Side-Chain Swaps on a Helical Minibinder for a Bacteriocin Immunity Protein

Target, a bacteriocin immunity protein from Gammaproteobacteria (possibly one domain of it): MSRDELIKLILKIQRNEGTEEEADADIELLVNSVLDPEAVDYIFQHEWTAEFIADKIISYAPIVL

Starting design, a minibinder of 83 residues: QELSESAEIEELYNILVQSYERYKRLAEKYGLKGDSSFEKLAEYFERIVERAKNYSPEEAAKILKGVIRYFRYKIRLLKKLIQ

A model of the two together, with the target as the first chain:
């Protein structure tokens, strides 16, 4: 998923403009498209811009053992 | 009209409280009550309820609908972790 596609998806979730089913699908798409397990939490628990959230998700480094 | 909007807000608030209480019961049942993620969610609930009081009924309804969806996601996530 490109940075621009991620920003658009985050904005869509932040705006909460679709049907209930569409909104649930958008959240699942985000979860299935990114590695950061806190991605959805960034959207709801903070007043961050979609761009900041996207960059935070992209910079997420999973623990390598 | 205003009464109708107030009734919608009250219904959404009740749904939100029920969703939050369901999450709490699941978290307690599976020993997650002391987790920092649980405490952050509890603080968020209190903050967002207070924040919604400061908006017009239309804006408050929009906020509450989004928060209900977020708690529904958290419940789904918790159920997956339990399995």
């Amino acid at each position: 998923m490109s940075r621009d596609e991620l920003i658009k998806l985050i904005l869509k979730i932040q705006r909460n403009e679709g049907t209930e089913e569409e909104a649930d699908a958008d959240i699942e798409l985000l979860v299935n498209s990114v590695l950061d397990p806190e991605a959805v939490d960034y959207i709801f628990q903070h007043e961050w811009t979609a761009e900041f959230i996207a960059d935070k998700i992209i910079s997420y480094a999973p623990i390598v053992l | 009209q205003e009464l109708s909007e107030s009734a919608e807000i009250e219904e959404l608030y009740n749904i939100l409280v029920q969703s939050y209480e369901r999450y709490k019961r699941l978290a307690e049942k599976y020993g997650l009550k002391g987790d920092s993620s649980f405490e952050k969610l509890a603080e968020y609930f209190e903050r967002i309820v207070e924040r919604a009081k400061n908006y017009s009924p239309e804006e408050a309804a929009k906020i509450l609908k989004g928060v209900i969806r977020y708690f529904r996601y958290k419940i789904r996530l918790l159920k997956k972790l339990i399995q």

Immunity proteins of this kind protect bacteria from the toxins they make themselves. The site on this one is a mixed surface. Target helices supply a greasy strip (Ile27, Val31, Val40, Phe44) flanked by acidic residues (Glu20, Asp24, Asp41), while target loops add Asn16, Glu38 and Glu47.

The starting binder meets this surface with helices 2 and 3. On helix 2, Tyr44 packs against target Phe44 and Gln45 and hydrogen-bonds to the backbone of Phe44; Arg47 bonds to the backbone of Gln45, and Arg51 forms a salt bridge with Glu47. On helix 3, Tyr70 packs on Val40, Asp41, Phe44 and Gln45 and hydrogen-bonds to Asp41 and Gln45. Tyr73 covers Ile27, Val31 and Val40. Arg69 reaches Asn16 and Ala23, and Arg72, Lys74 and Arg76 pair with acidic target residues.

Each mutant below carries two or three swaps and is compared with the incumbent, the best design at that point. All the structures and binding effects described here are calculated; none has been measured.

1. The first mutant combines Gly66→Leu and Tyr70→Leu, both on binder helix 3, and predicted affinity is lower. In the incumbent, Gly66 only grazes target Asn16 and Phe44, whereas Tyr70 packs on four target residues and hydrogen-bonds to Asp41 and Gln45. The model cannot place either leucine with confidence, so the new contacts are unknown. A likely factor is that leucine, having no polar group, cannot replace the tyrosine's hydrogen bonds. The incumbent stays.

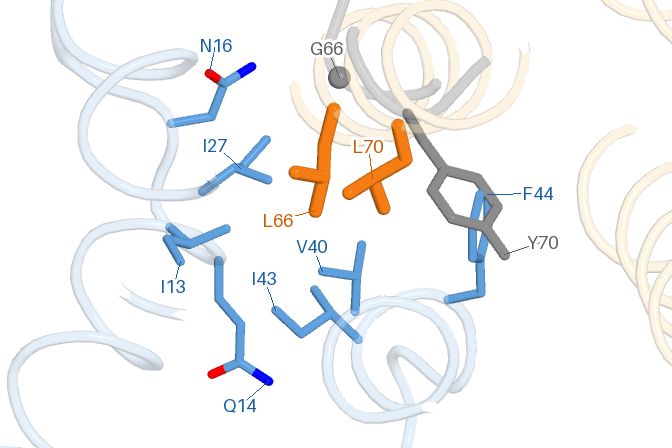
Binder swaps Gly66→Leu and Tyr70→Leu, old side chains gray and new ones orange, with target residues Ile13, Gln14, Asn16, Ile27, Val40, Ile43 and Phe44 in blue. Throughout, dashed lines are the polar contacts of just the one model drawn; a bond that most other predictions lack is treated as absent in the text.

2. Tyr44→Thr on helix 2 is joined by Arg72→Ser on helix 3, and predicted affinity falls. Tyr44 had packed on target Phe44 and Gln45 and bonded to the backbone of Phe44; Thr44 merely touches those two residues. Arg72 had paired with target Glu20 and Asp24, and Ser72 holds no steady contact. Binder Tyr70 also loses its packing on Gln45. Both new side chains are probably too small to do the old jobs, though the pair cannot be separated. The incumbent is unchanged.

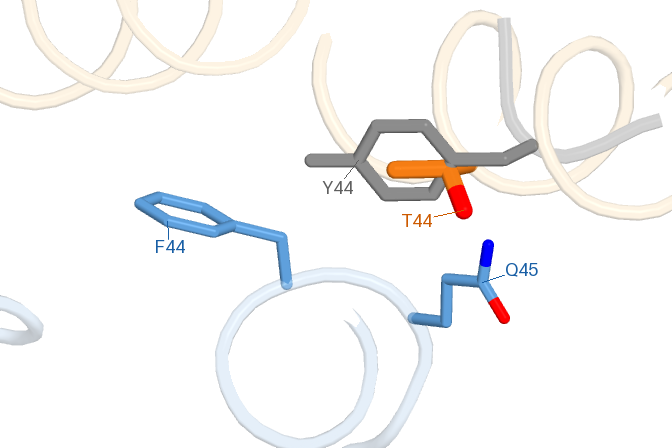
Binder swap Tyr44→Thr, shown with target residues Phe44 and Gln45.

3. With Lys40→Ser on helix 2 and Tyr73→Met on helix 3, predicted affinity is far lower. Lys40 makes only a glancing contact with target Gln45, while Tyr73 lies over Ile27, Val31 and Val40. No reliable placement emerges for either replacement. Methionine is hydrophobic but lacks an aromatic ring, which may be what the greasy strip misses. These swaps are dropped.

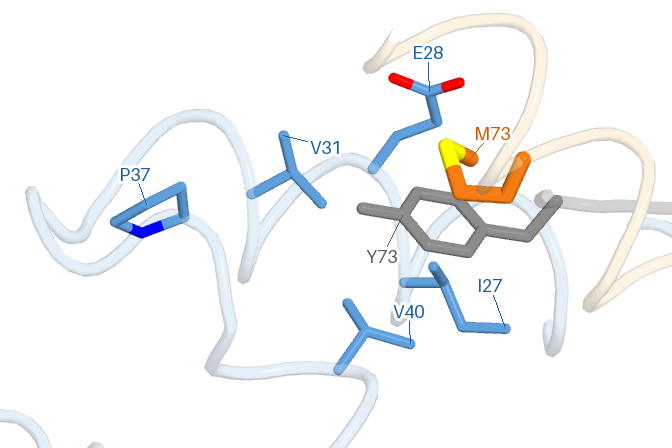
Binder swap Tyr73→Met, shown with target residues Ile27, Glu28, Val31, Pro37 and Val40.

4. The next mutant changes two helix 3 arginines, Arg69→Lys and Arg76→Phe, and predicted affinity drops sharply. Arg69 hydrogen-bonds to target Asn16 and packs on Ala23; Arg76 forms a salt bridge with Glu28. The modelled position of both new side chains is uncertain. Phenylalanine carries no charge and so cannot pair with Glu28, which may contribute, but the share owed to Lys69 is unresolved. The incumbent still stands.

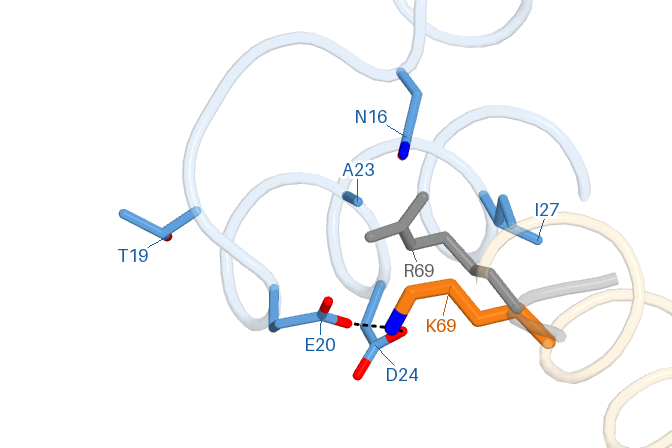
Binder swap Arg69→Lys, shown with target residues Asn16, Thr19, Glu20, Ala23, Asp24 and Ile27.

5. Here Lys33→Thr, in a binder loop, accompanies Tyr73→Phe on helix 3, and predicted affinity is higher. Residue 33 has no steady target contact before or after. Phe73 packs on the same target residues as Tyr73 did: Ile27, Val31 and Val40. Nearby, binder Arg69 gains packing and a salt bridge with target Asp24. One plausible reason is that a ring without a hydroxyl suits a wholly hydrophobic patch better. Both swaps carry forward into a new incumbent.

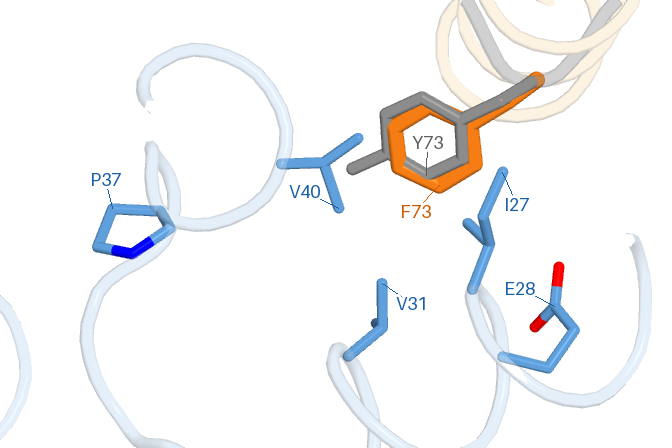
Binder swap Tyr73→Phe, shown with target residues Ile27, Glu28, Val31, Pro37 and Val40.

6. Lys40→Arg on helix 2 and Lys62→Asn on helix 3 come together, and predicted affinity rises again. Lys40 had done little more than brush target Gln45; Arg40 forms a salt bridge with target Glu38. At position 62, the lysine's contact came from its own backbone, bonded to target Asn16, and Asn62 now hydrogen-bonds to Asn16 through its side chain. The new pairing of opposite charges at Glu38 probably helps, though the two swaps are not tested apart. The incumbent now includes both.

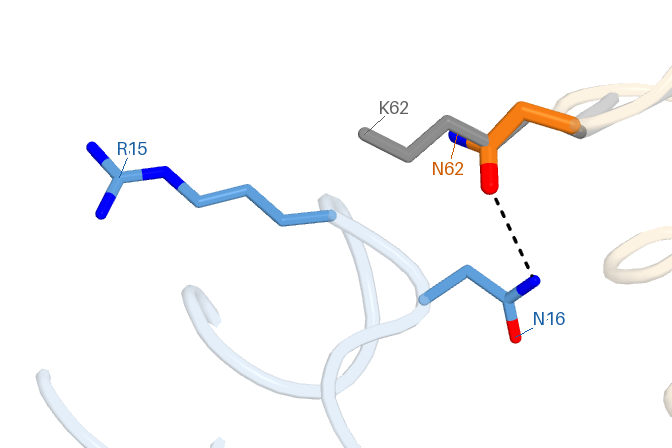
Binder swap Lys62→Asn, shown with target residues Arg15 and Asn16.

7. This mutant makes Tyr44→Phe on helix 2 and Ile63→Leu on helix 3, and predicted affinity is far lower. Phe44 on the binder still packs on target Phe44 and Gln45, but the hydrogen bond to the backbone of target Phe44 is gone. Residue 63 touches nothing on the target in either version. The loss therefore most likely reflects the missing hydroxyl, although an effect of Leu63 inside the binder cannot be excluded. The incumbent remains.

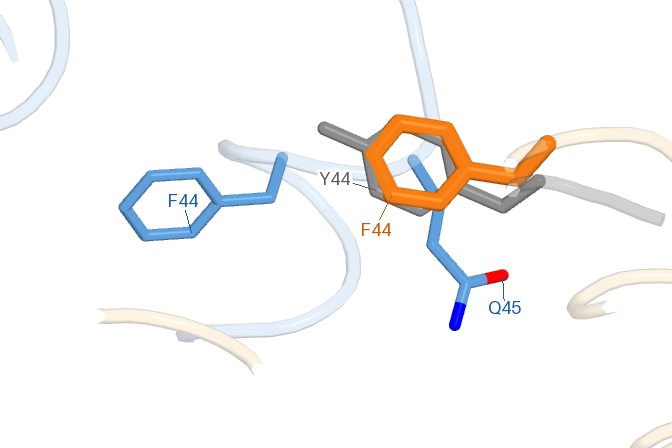
Binder swap Tyr44→Phe, shown with target residues Phe44 and Gln45.

8. Tyr44→Ile is paired with Phe73→Tyr, which restores the starting residue at 73, and predicted affinity falls steeply. The incumbent's Tyr44 bonds to and packs on target Phe44, and its Phe73 covers Ile27, Val31 and Val40. Neither new side chain has a trustworthy modelled position. Isoleucine offers neither an aromatic ring nor a hydroxyl, a probable handicap at 44; what Tyr73 adds to the loss is unclear. Neither swap is kept.

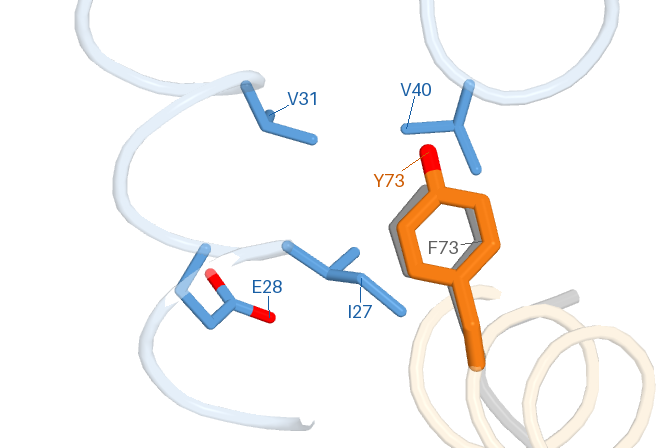
Binder swap Phe73→Tyr, shown with target residues Ile27, Glu28, Val31 and Val40.

9. Gln1→Ser, in the loop at the start of the binder, is combined with Glu43→Ala on helix 2, and predicted affinity is higher. Neither position makes steady contact with the target, before or after, so the contacts do not explain the gain. Both swaps nonetheless join the incumbent.

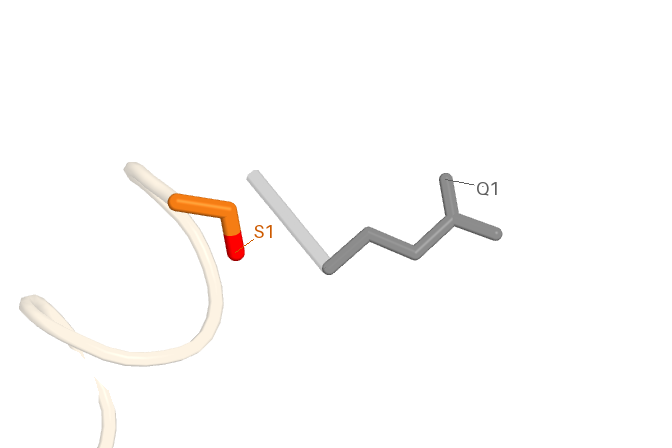
Binder swap Gln1→Ser, with the old binder laid onto the new pose and no target residue close enough to draw.

10. Two helix 3 swaps, Ala61→Ile and Leu81→Arg, leave predicted affinity essentially unchanged. Neither the old nor the new side chains hold a steady contact with the target, which agrees with the flat result. The incumbent keeps Ala61 and Leu81.

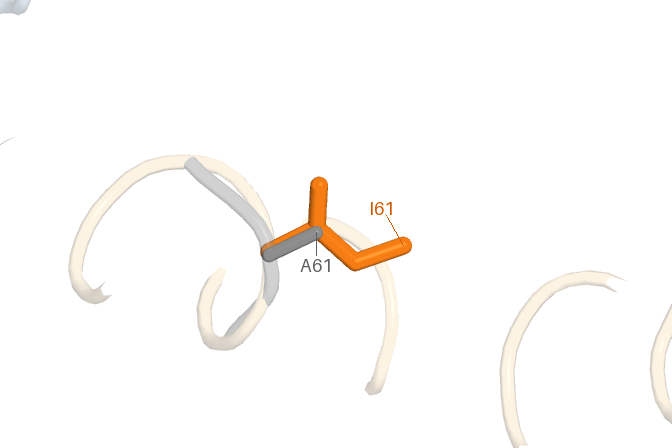
Binder swap Ala61→Ile, with no target residue close enough to draw.

11. Three swaps on helix 2, Val49→Lys, Arg51→Lys and Ala52→Leu, arrive together, and predicted affinity rises. Lys51 keeps the salt bridge that Arg51 made with target Glu47, as either positive side chain can. Positions 49 and 52 have no steady target contact in either design. With the one listed contact preserved rather than improved, the source of the gain is not visible at the interface. All three swaps enter the incumbent.

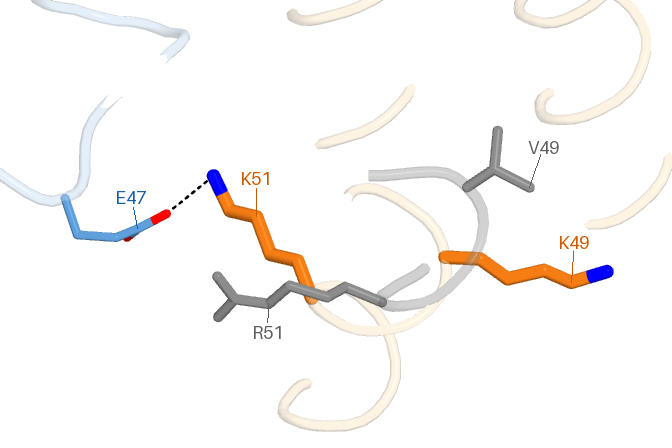
Binder swaps Val49→Lys and Arg51→Lys, shown with target residue Glu47.

12. Arg69→Tyr and Tyr70→Trp alter neighbors on helix 3, and predicted affinity is far lower. In the current incumbent, Arg69 hydrogen-bonds to target Asn16, forms salt bridges with Glu20 and Asp24, and packs on Ala23, Asp24 and Ile27. Tyr70 retains its packing and its bonds to Asp41 and Gln45. The model is unsure where both replacements sit. Tyrosine's lack of positive charge at 69 is a likely cost beside two acids, while Trp70's part stays open. The incumbent holds.

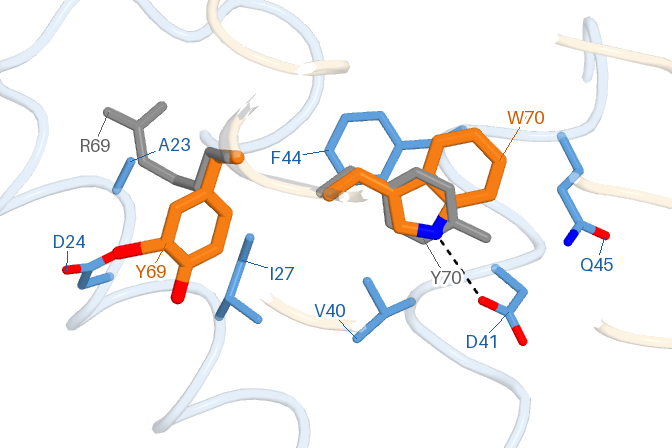
Binder swaps Arg69→Tyr and Tyr70→Trp, shown with target residues Ala23, Asp24, Ile27, Val40, Asp41, Phe44 and Gln45.

13. Lys65→Tyr and Gly66→His, adjacent on helix 3, send predicted affinity down by a large margin. Lys65 had only skimmed target Asn16 and Glu20, and Tyr65 has no steady contact. His66 packs on target Gln14 and Phe44, and binder Lys80 gains a salt bridge with Glu28. Against this, Asn62 loses its hydrogen bonds to Asn16 and to the backbone of Arg15, and Arg69 loses its salt bridge with Glu20. The added bulk at 66 may disturb these neighbors. The swaps are discarded.

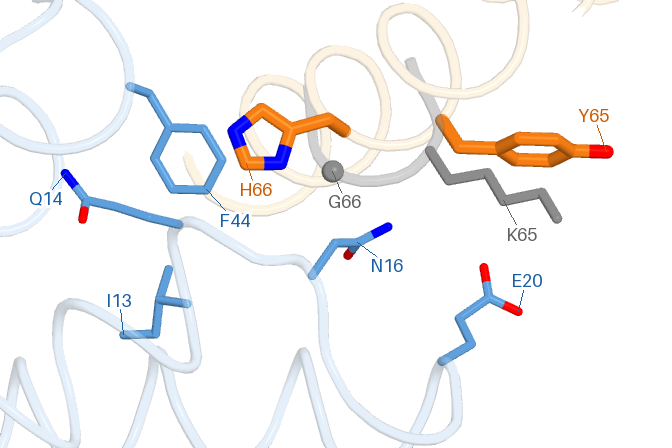
Binder swaps Lys65→Tyr and Gly66→His, shown with target residues Ile13, Gln14, Asn16, Glu20 and Phe44.

14. Leu41→Asn on helix 2 is made with Tyr70→Phe on helix 3, and predicted affinity is much lower. Asn41 gains a hydrogen bond to target Gln45, which Leu41 had barely met. Phe70 still packs on Val40, Asp41, Phe44 and Gln45 but gives up the bonds to Asp41 and Gln45. Asn62 again loses both its bonds, and Arg69 its packing on Asp24. The absent hydroxyl at 70 is a reasonable suspect, with Asn41 a possible contributor. The incumbent is retained.

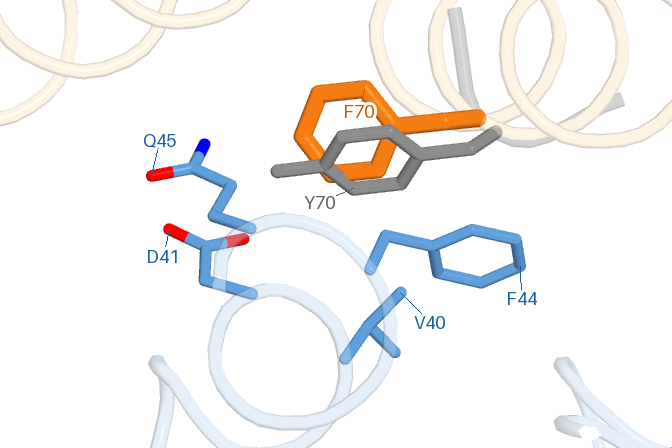
Binder swap Tyr70→Phe, shown with target residues Val40, Asp41, Phe44 and Gln45.

15. Lys65→Gln, Gly66→Tyr and Phe73→Ile, all on helix 3, bring a large fall in predicted affinity. Gln65 has no steady contact, and Tyr66 packs on target Asn16 and Phe44. Ile73 keeps only Ile27 of the three residues Phe73 covered, although binder Leu77 now packs on Val31. Asn62 loses its bonds to Asn16 and the Arg15 backbone. Isoleucine's smaller, non-aromatic side chain probably covers the strip less well, but three swaps share this result. None is adopted.

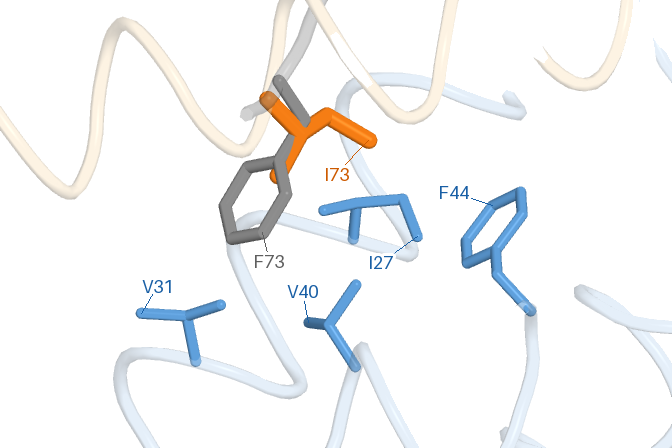
Binder swap Phe73→Ile, shown with target residues Ile27, Val31, Val40 and Phe44.

16. Gly66→Phe and Arg69→His give another helix 3 mutant, and predicted affinity is far lower. Phe66 packs on target Gln14, Asn16 and Phe44. His69 packs on Glu20 and Ala23 and hydrogen-bonds to Asp24, but the arginine's salt bridges to Glu20 and Asp24 and its bond to Asn16 disappear, as do both of Asn62's bonds. Histidine is shorter than arginine and mostly uncharged at neutral pH, which may explain part of the loss. The incumbent is not displaced.

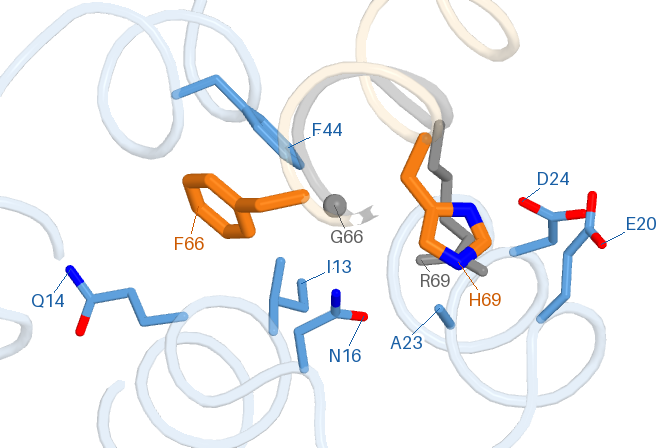
Binder swaps Gly66→Phe and Arg69→His, shown with target residues Ile13, Gln14, Asn16, Glu20, Ala23, Asp24 and Phe44.

17. Tyr44→Val and Tyr70→His replace both interface tyrosines, and predicted affinity plunges. Together the originals pack on target Val40, Asp41, Phe44 and Gln45 and bond to Asp41, Gln45 and the backbone of Phe44. Neither substitute can be positioned confidently. Valine's small, nonpolar side chain cannot make tyrosine's hydrogen bond, a likely part of the cost. The incumbent survives.

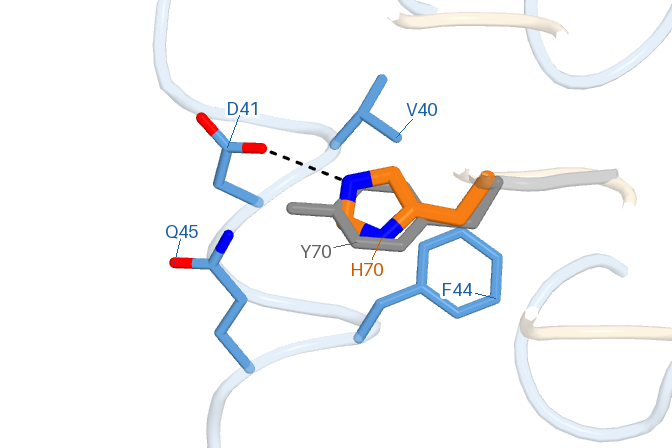
Binder swap Tyr70→His, shown with target residues Val40, Asp41, Phe44 and Gln45.

The best design is therefore the incumbent set by mutant 11. It carries Gln1→Ser, Lys33→Thr, Lys40→Arg, Glu43→Ala, Val49→Lys, Arg51→Lys, Ala52→Leu, Lys62→Asn and Tyr73→Phe, and its predicted affinity is far higher than that of the starting design.

Best design: SELSESAEIEELYNILVQSYERYKRLAEKYGLTGDSSFERLAAYFERIKEKLKNYSPEEAANILKGVIRYFRFKIRLLKKLIQ

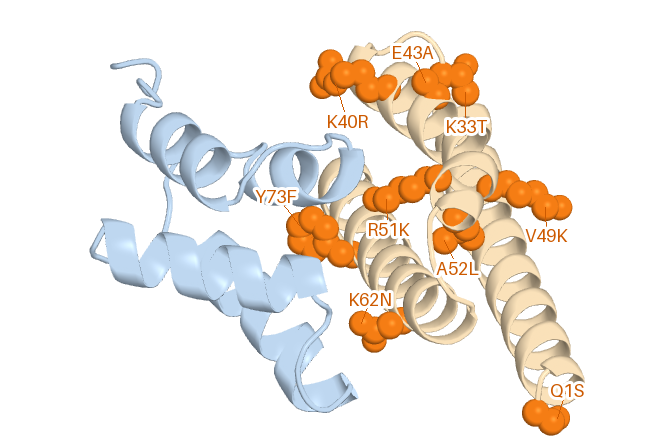
The whole final complex, target in pale blue and binder in pale orange, with the side chains that differ from the starting design as orange spheres.

What this target wants from a binder

The predictions favor an aromatic core edged with positive charge. Tyrosine is preferred at binder positions 44 and 70, where it both packs and hydrogen-bonds around target Phe44 and Gln45. Every replacement tried there accompanies a fall, including phenylalanine, which keeps the packing but not the bonds. Position 73, facing Ile27, Val31 and Val40, appears to want phenylalanine; methionine and isoleucine sit in much weaker mutants, though always with other swaps.

Around that core, the predictions favor arginine at 69, beside target Glu20, Asp24 and Asn16; lysine, tyrosine and histidine all appear in losing mutants. Arginine at 40 can pair with Glu38, and at 51 either lysine or arginine can hold Glu47. Asparagine at 62 bonds to Asn16 and the Arg15 backbone. Arg47 and Lys74 also make contacts in the final model, but no swap tests them.

The main thing to avoid is a larger side chain in place of Gly66: leucine, histidine, tyrosine and phenylalanine all come with losses, even where they add packing, though never as lone swaps. Removing positive charge near the acidic residues, or polar groups from the two tyrosines, also looks unwise. Finally, some gains come from mutants whose contacts offer no explanation, so positions away from the interface deserve testing, with each swap made alone where possible.